# Mutations in an antibody Fv modelled against a bacterial DNA repair protein

The surface covered by this antibody Fv spans β-strands, loops and a helical face of a DNA repair protein from Pseudomonadota, possibly a single domain of it. The strands mix acidic, basic and aromatic side chains, one loop is rich in glycine, and the helical face carries both hydrophobic and charged residues. All structures and effects on binding are estimates from structure prediction, not measurements.

Target sequence: MNTMTVDDFHATIEFDPELDMFRGEILGLNGGADFYGKNPKELRTELKRSLQTFLDVCKEKGIEPRRHIA

Starting Fv: VH: EVQLVESGGGLVQPGGSLRLSCAASGFTVSDYYMHWVRQAPGKGLEWVASIITSRDWTYYADSVKGRFTISADTSKNTAYLQMNSLRAEDTAVYYCARTDHKRYSRGMDYWGQGTLVTVSS VL: DIQMTQSPSSLSASVGDRVTITCRASQSIFIKLAWYQQKPGKAPKLLIYSASKLASGVPSRFSGSRSGTDFTLTISSLQPEDFATYYCQQDYNALSITFGQGTKVEIK

A model of the two together, with the target as the first chain:
Amino acid sequence: MNTMTVDDFHATIEFDPELDMFRGEILGLNGGADFYGKNPKELRTELKRSLQTFLDVCKEKGIEPRRHIA
Amino acid sequence: EVQLVESGGGLVQPGGSLRLSCAASGFTVSDYYMHWVRQAPGKGLEWVASIITSRDWTYYADSVKGRFTISADTSKNTAYLQMNSLRAEDTAVYYCARTDHKRYSRGMDYWGQGTLVTVSS
Amino acid sequence: DIQMTQSPSSLSASVGDRVTITCRASQSIFIKLAWYQQKPGKAPKLLIYSASKLASGVPSRFSGSRSGTDFTLTISSLQPEDFATYYCQQDYNALSITFGQGTKVEIK
Repeated sequence: MNTMTVDDFHATIEFDPELDMFRGEILGLNGGADFYGKNPKELRTELKRSLQTFLDVCKEKGIEPRRHIA
Repeated sequence: EVQLVESGGGLVQPGGSLRLSCAASGFTVSDYYMHWVRQAPGKGLEWVASIITSRDWTYYADSVKGRFTISADTSKNTAYLQMNSLRAEDTAVYYCARTDHKRYSRGMDYWGQGTLVTVSS
Repeated sequence: DIQMTQSPSSLSASVGDRVTITCRASQSIFIKLAWYQQKPGKAPKLLIYSASKLASGVPSRFSGSRSGTDFTLTISSLQPEDFATYYCQQDYNALSITFGQGTKVEIK
């Protein structure tokens, strides 16, 4: 399984051979937020950090964080 | 060969408007972040705005939000910066640049030569 | 916004010197940092992306490293064509981009 979920946000996980790390990309955002880790514990930690930074910037700039796809 | 060519700069009075163009070749603008980055005389680089044209998402520096509008015309493979309510502090060379956004940012790998905007009475 | 504090503002060096420029982020940006070189009257040129990856066509004397929120650009043996201004840049997310204030490298 190549997905991960934290606080109702889903991320895809794939190995990045160029960086020799796993890369996550948080889905459904009105923008981009990715994260990197070498194992599941790091990935979950980095997902939370990346998501929080994205949400903080959205709040600061008045941007709706979730993509509205009709 | 990837190229970015800016045009539309010039002398304008405070409160005026200008529209900058960034004509792209060697790639499709819809697949990239397109950026405007400016540099005031003798100063450093300042990010102005970005667009990802395939999704029509736009982002602005606080200093220009509400006055500048970034856009793109994919049929002309060109990005634009509409600058309204210009101020003296907007005087700068304006560069356009691109970033590959498919997996992760690979920096602004290609830049245009820049176009000068002078806002003066 | 994430602030990027670059040091030094300028330095003088001789051909063959090892040159080190640092950039500090005000919060974690992981490896989302790029380095650019700019010569007078020219557009910036990408040197390093993802903190340490050498851009295409850039000489191997350039390298980048990261320690937490501290980032370093190193020129192992300064060449005449390396006298320029260098900028770091973060793009931790797509919403806001910040450059350091620049470091001018001058010939001694």

The prefixes H: and L: mark the binder's heavy and light chains, and unprefixed residues belong to the target. Numbering runs sequentially along each chain rather than following an antibody scheme. Each variant is built on and compared with the parent sequence, the best design up to that point.

## Variant 1

With H:p.Trp57Ser, L:p.Gln27Leu and L:p.Phe30Ala, predicted binding is essentially unchanged, and the parent sequence stays. In CDR-H2, H:Trp57 rests against Asn30, Gly31 and Arg67, whereas serine only brushes Asn30. In CDR-L1, alanine gives up most of L:Phe30's contact with Met21 and Tyr36, and either residue at L:27 just grazes Thr53. New hydrogen bonds, from H:Tyr59 to the Gly31 backbone and from L:Tyr92 to Ser50, may offset the lost aromatic surface.

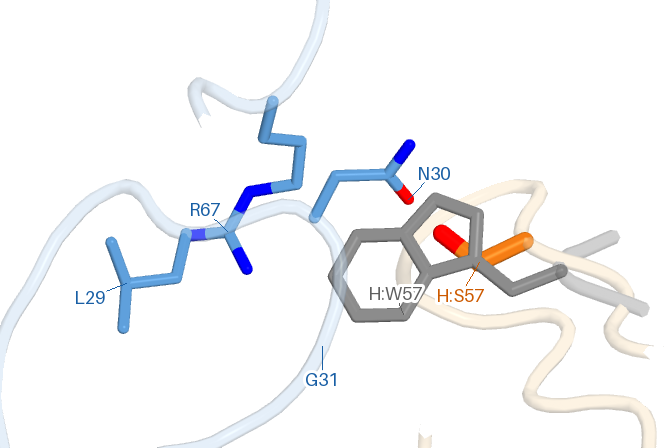
H:p.Trp57Ser near Asn30, Gly31 and Arg67, with the old side chain gray, the new one orange and target residues blue. Here and below, any dashes link polar atoms that lie close in one sampled model; only those that persist from model to model count as bonds in the text.

## Variant 2

L:p.Phe30Tyr makes the modelled interaction stronger, and this variant becomes the parent sequence. The ring still lies against the strand residues Met21 and Tyr36, but now also reaches the helical Glu42 and Glu46, hydrogen bonding to Glu42. Tyrosine probably suits this spot because it offers a ring to the nonpolar side and a hydroxyl donor to the acidic side.

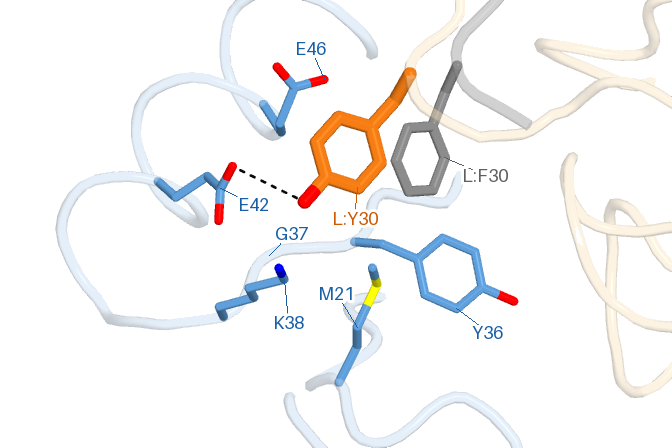
L:p.Phe30Tyr with Met21, Tyr36, Glu42 and Glu46.

## Variant 3

Combining H:p.Arg103Thr, L:p.Ser28Leu and L:p.Tyr30Phe reduces predicted binding, so the set is dropped. In CDR-H3, H:Arg103 forms a salt bridge with Asp16, while the short, neutral threonine merely skims Arg23. L:Phe30 loses Glu42 and Glu46, and L:Leu28 meets Arg49 as serine does. Either loss of polar contact could account for the decline.

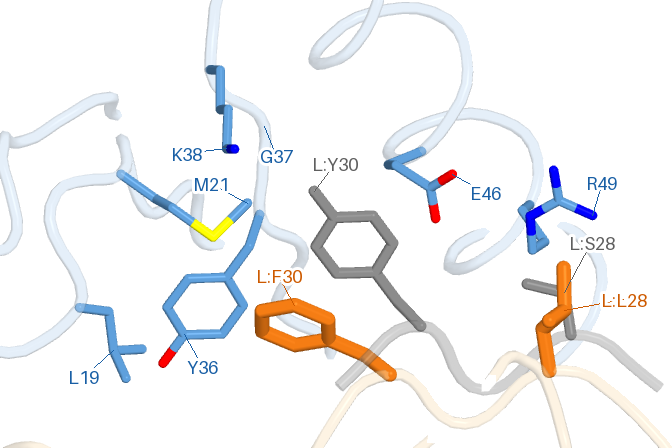
L:p.Tyr30Phe and L:p.Ser28Leu near Met21, Tyr36, Glu46 and Arg49.

## Variant 4

L:p.Ser52Asp has no appreciable effect on predicted binding and is not retained. Neither side chain at this CDR-L2 position keeps a consistent contact with the target. Nearby, L:Tyr49 and L:Lys53 lose contacts with Glu18, apparently at little cost.

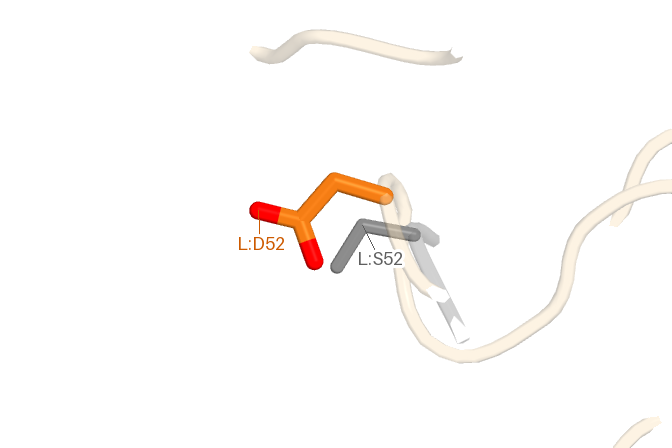
L:p.Ser52Asp, with no target residue close enough to be drawn.

## Variant 5

The pair H:p.Tyr104Arg and L:p.Ser28Ile is computed to be favorable and enters the parent sequence. H:Tyr104 only leans on Asp34, whereas arginine forms a salt bridge with it. Its neighbor H:Arg103 gains a salt bridge to Glu14, and H:Ser105 a hydrogen bond to Tyr36. L:Ile28 keeps the contact with Arg49. Better charge pairing with the acidic strands is a plausible explanation, though the two mutations are not separated here.

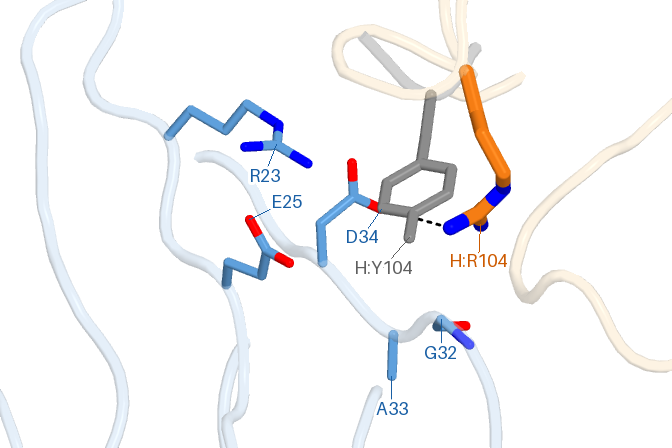
H:p.Tyr104Arg with Arg23, Glu25 and Asp34.

## Variant 6

On its own, the reversion H:p.Arg104Tyr makes predicted binding much weaker, and the parent sequence is kept. The salt bridge to Asp34 disappears, the tyrosine settles against Arg23, and the binder shifts on the target. H:Arg103 also loses Asp16, and H:Lys102 loses its backbone hydrogen bond to Arg23. In this background arginine seems to hold CDR-H3 in place, which L:Ile28 cannot do without it.

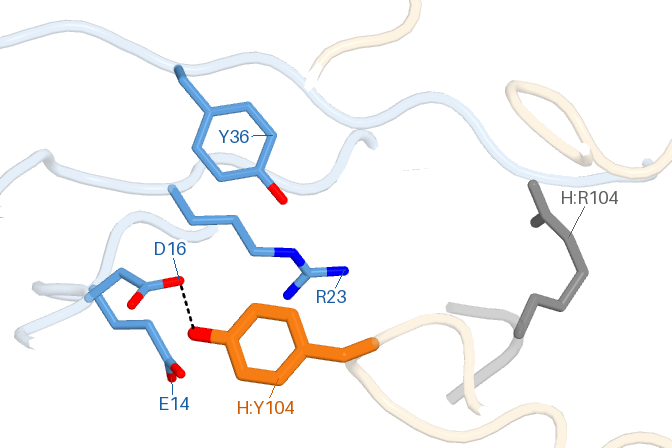
H:p.Arg104Tyr near Glu14, Asp16, Arg23 and Tyr36, with the old binder laid onto the new pose.

## Variant 7

Predicted binding is weaker with L:p.Tyr30Phe alone, so tyrosine remains. Phenylalanine preserves the contacts with Met21 and Tyr36 but cannot hydrogen bond to Glu42, and it no longer reaches Glu46. As only a hydroxyl is removed, the result supports a role for that group, mirroring variant 2.

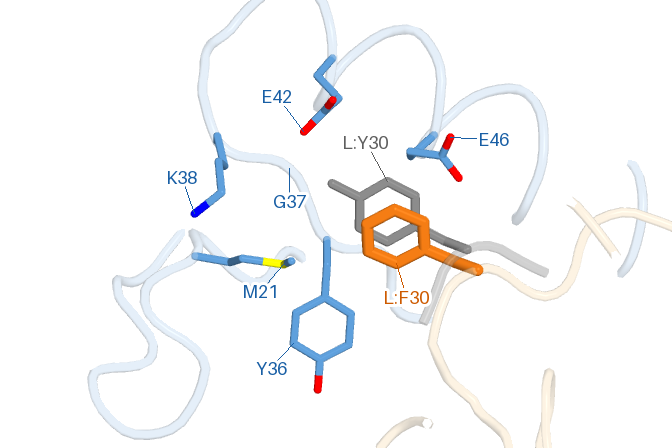
L:p.Tyr30Phe beside Met21, Tyr36, Glu42 and Glu46.

## Variant 8

When H:p.Thr99Ser, H:p.Arg104Tyr and L:p.Asp91Gly are made together, predicted binding is improved, and all three are carried forward. H:Tyr104 gives up the salt bridge but now lies along Gly32, Ala33 and Asp34, and L:Asn93 gains contact with Ala33.

Neither H:99 in CDR-H3 nor L:91 in CDR-L3 consistently touches the target, before or after mutation, yet they are the only differences from variant 6. Smaller side chains there, or the loss of a negative charge, may let the loops seat the tyrosine differently. Which of the two mutations matters is unresolved.

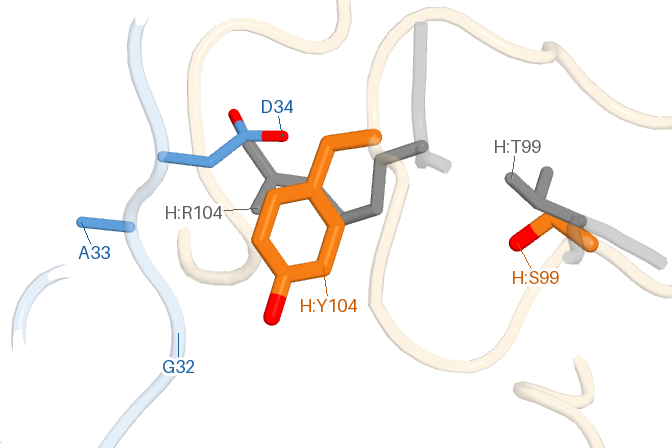
H:p.Arg104Tyr and H:p.Thr99Ser, shown with Gly32, Ala33 and Asp34.

## Variant 9

The modelled interaction gets weaker with H:p.Arg55Thr, H:p.Tyr104Trp and L:p.Leu95Met, and none is adopted. Threonine removes the salt bridge between CDR-H2 and Glu25. Tryptophan touches Gly32 but not Ala33 or Asp34, suggesting that the larger ring fits less well. L:Met95 keeps leucine's hydrophobic contacts with Phe54 and Val57 and adds Cys58, but any benefit appears to be outweighed.

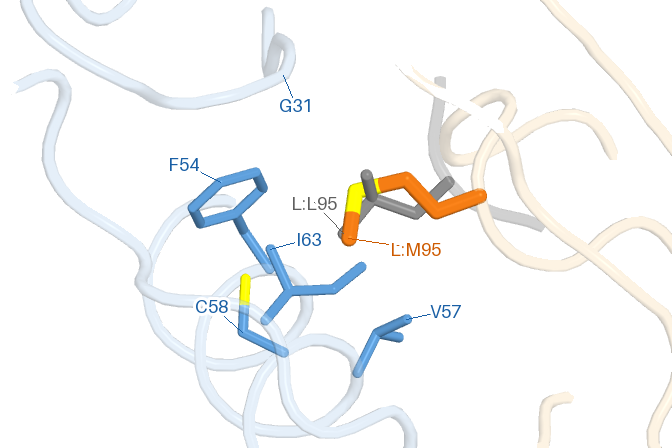
L:p.Leu95Met with Phe54, Val57 and Cys58.

## Variant 10

H:p.Arg103Thr with H:p.Tyr104Arg is computed to be highly unfavorable, and the parent sequence stands. No reliable binding arrangement emerges, so new contacts cannot be described. In the parent, H:Arg103 pairs with Glu14 and Asp16 despite the like charge of nearby Arg23, and H:Tyr104 covers Gly32 to Asp34. Moving the positive charge along by one residue apparently cannot replace this arrangement, although arginine at H:104 is useful in an earlier background.

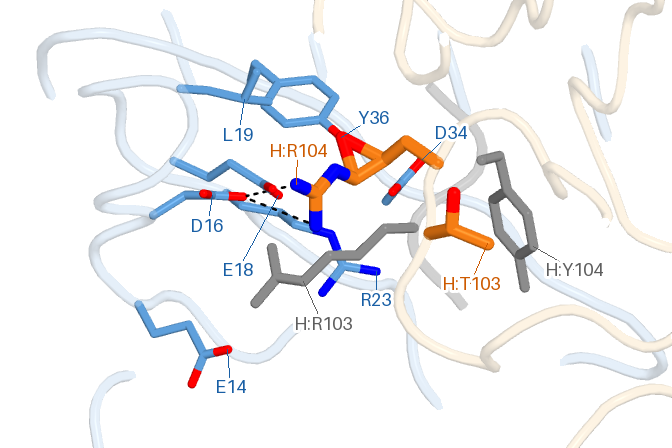
H:p.Tyr104Arg and H:p.Arg103Thr near Glu14, Asp16, Arg23 and Asp34.

## Variant 11

Predicted binding falls sharply with H:p.Ser105Asn, L:p.Tyr30Asp and L:p.Tyr92Arg, which are discarded. Aspartate forfeits the ring contacts and the Glu42 hydrogen bond, and it puts negative charge beside Glu46, a likely source of repulsion. L:Arg92 still meets Ser50 and Thr53 but lacks tyrosine's hydrogen bond to the Ser50 backbone. H:Asn105 hydrogen bonds to Tyr36, which serine scarcely reaches, without rescuing the combination.

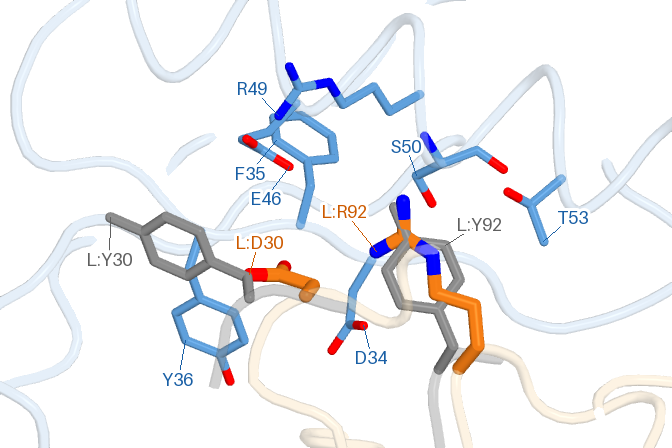
L:p.Tyr30Asp and L:p.Tyr92Arg with Tyr36, Glu46, Ser50 and Thr53.

## Variant 12

H:p.Lys102Glu and L:p.Tyr92Phe together greatly reduce predicted binding and are set aside. The binder can no longer be placed with confidence. The parent's H:Lys102 bonds to Arg23 through its backbone, which glutamate could also do, but the charge reversal may be unwelcome near Glu14 and Asp16. Phenylalanine lacks the hydroxyl with which L:Tyr92 presumably bonds to the Ser50 backbone. Either change could be responsible.

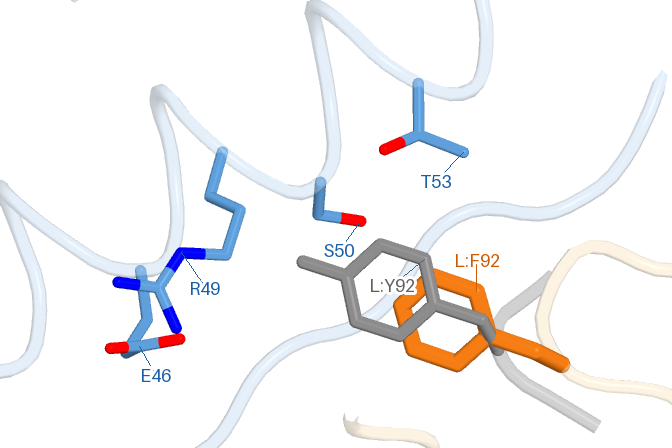
L:p.Tyr92Phe near Arg49, Ser50 and Thr53.

## Variant 13

With L:p.Ile31Gly, L:p.Ser50Gly and L:p.Tyr92Phe, the modelled interaction becomes far weaker, leaving the parent sequence in place. Again no dependable complex is predicted. In the parent, L:Ile31 sits against Met21 and Tyr36, and L:Ser50 against Leu19. Glycines remove those side chains and may loosen both loops. The L:Tyr92 hydroxyl is also missing, as in variant 12, but its share of the loss is unknown.

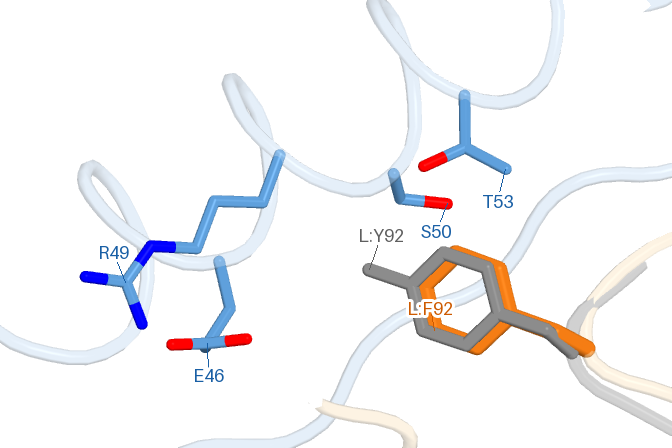
L:p.Tyr92Phe alongside Glu46, Arg49, Ser50 and Thr53.

## Variant 14

Introducing H:p.Ser105Pro and L:p.Ala94Pro is computed to be very unfavorable, and neither is kept. L:Ala94 forms a main-chain hydrogen bond with Gly32. Proline, which has no amide hydrogen, stays in contact but loses that bond. H:Pro105 only grazes Asp34 and Tyr36, while H:Lys102 and H:Arg103 lose their contacts with Arg23, suggesting that the rigid ring reshapes CDR-H3.

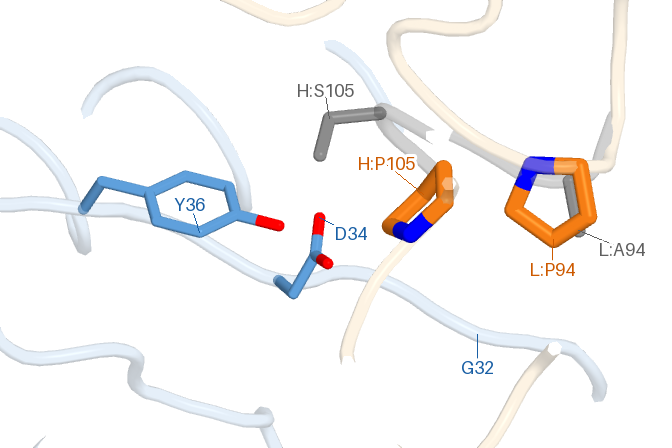
L:p.Ala94Pro and H:p.Ser105Pro with Gly32, Asp34 and Tyr36.

## Variant 15

H:p.Tyr104Ile, L:p.Ile28Tyr and L:p.Tyr49Asn give weaker predicted binding and are not carried forward. H:Ile104 still covers Gly32 to Asp34 and adds a backbone hydrogen bond to Asp34, while L:Tyr28 hydrogen bonds to Glu46 and Arg49. However, the shorter asparagine at framework position L:49 loses Glu18, L:Gln27 loses its bond to Thr53, and H:Arg103 leaves Arg23. These losses may outweigh the gains, but the contacts single out no cause.

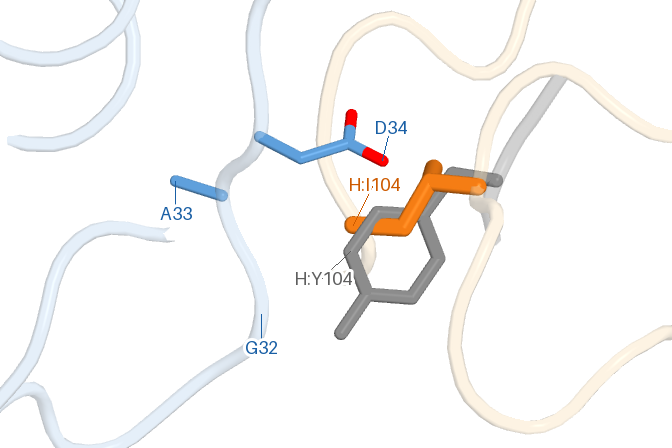
H:p.Tyr104Ile with Gly32, Ala33 and Asp34.

## Variant 16

Predicted binding is greatly reduced by L:p.Ile31Val with L:p.Ser96Asn, so the parent sequence is retained. Valine touches Met21 and Tyr36 just as isoleucine does. L:Asn96 brushes Val57 and Lys61, where serine brushes only Lys61, and L:Asn93 loses Ala33. Such small contact changes do not explain so large a drop.

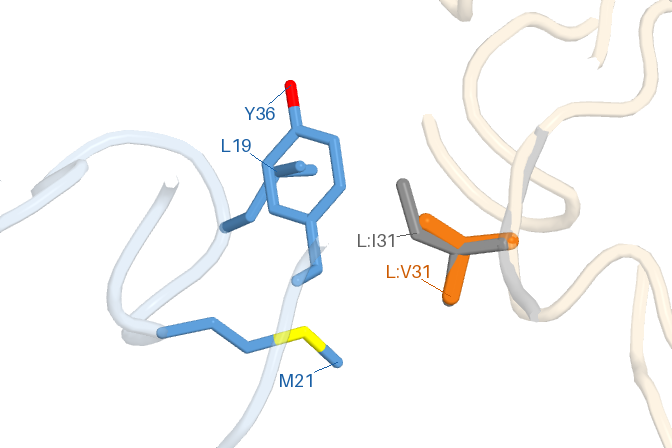
L:p.Ile31Val near Leu19, Met21 and Tyr36.

## Final design

Variant 8 is the best overall, with a confidently modelled interface and much stronger predicted binding than the starting Fv. It carries H:p.Thr99Ser, L:p.Ser28Ile, L:p.Phe30Tyr and L:p.Asp91Gly, while H:104 has returned to its original tyrosine.

Final Fv: VH: EVQLVESGGGLVQPGGSLRLSCAASGFTVSDYYMHWVRQAPGKGLEWVASIITSRDWTYYADSVKGRFTISADTSKNTAYLQMNSLRAEDTAVYYCARSDHKRYSRGMDYWGQGTLVTVSS VL: DIQMTQSPSSLSASVGDRVTITCRASQIIYIKLAWYQQKPGKAPKLLIYSASKLASGVPSRFSGSRSGTDFTLTISSLQPEDFATYYCQQGYNALSITFGQGTKVEIK

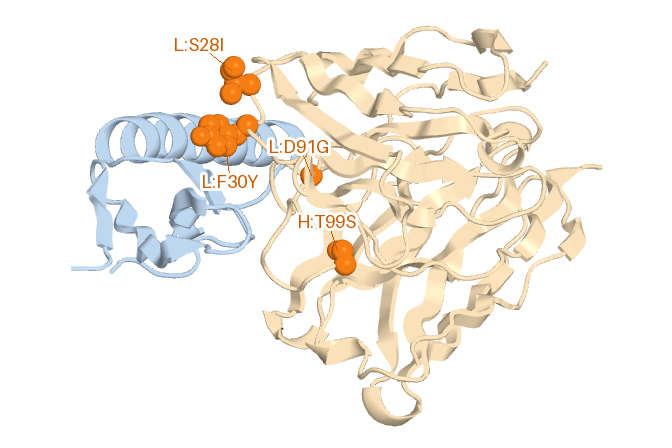
The whole final complex, with the target pale blue, the binder pale orange and side chains that differ from the start as orange spheres.

## What the target wants from a binder

The predictions most clearly favor tyrosine at L:30, with its ring against Met21 and Tyr36 and its hydroxyl at Glu42. The best choice at H:104 depends on its surroundings. Arginine paired with Asp34 is preferred alongside H:Thr99 and L:Asp91, while tyrosine lying along Gly32 to Asp34 does well alongside H:Ser99 and L:Gly91.

Other preferences are inferred from the final contacts and from combined mutations. The acidic strands and adjoining loop appear to call for basic partners: H:Arg103 for Glu14 and Asp16, H:Arg106 for Glu18, H:Arg55 for Glu25 and L:Lys32 for Asp34. Hydrophobic side chains suit L:31, against Met21 and Tyr36, and L:95, against Phe54 and Val57. L:Tyr92 and L:Ala94 supply hydrogen bonds to the target backbone at Ser50 and Gly32.

The predictions disfavor combinations that put acidic residues at L:30 or H:102, remove H:Arg103 or L:Tyr92, shorten L:Ile31, or place prolines at L:94 and H:105. Added contacts alone do not ensure stronger predicted binding, and residues that never consistently touch the target can still influence how the loops fit.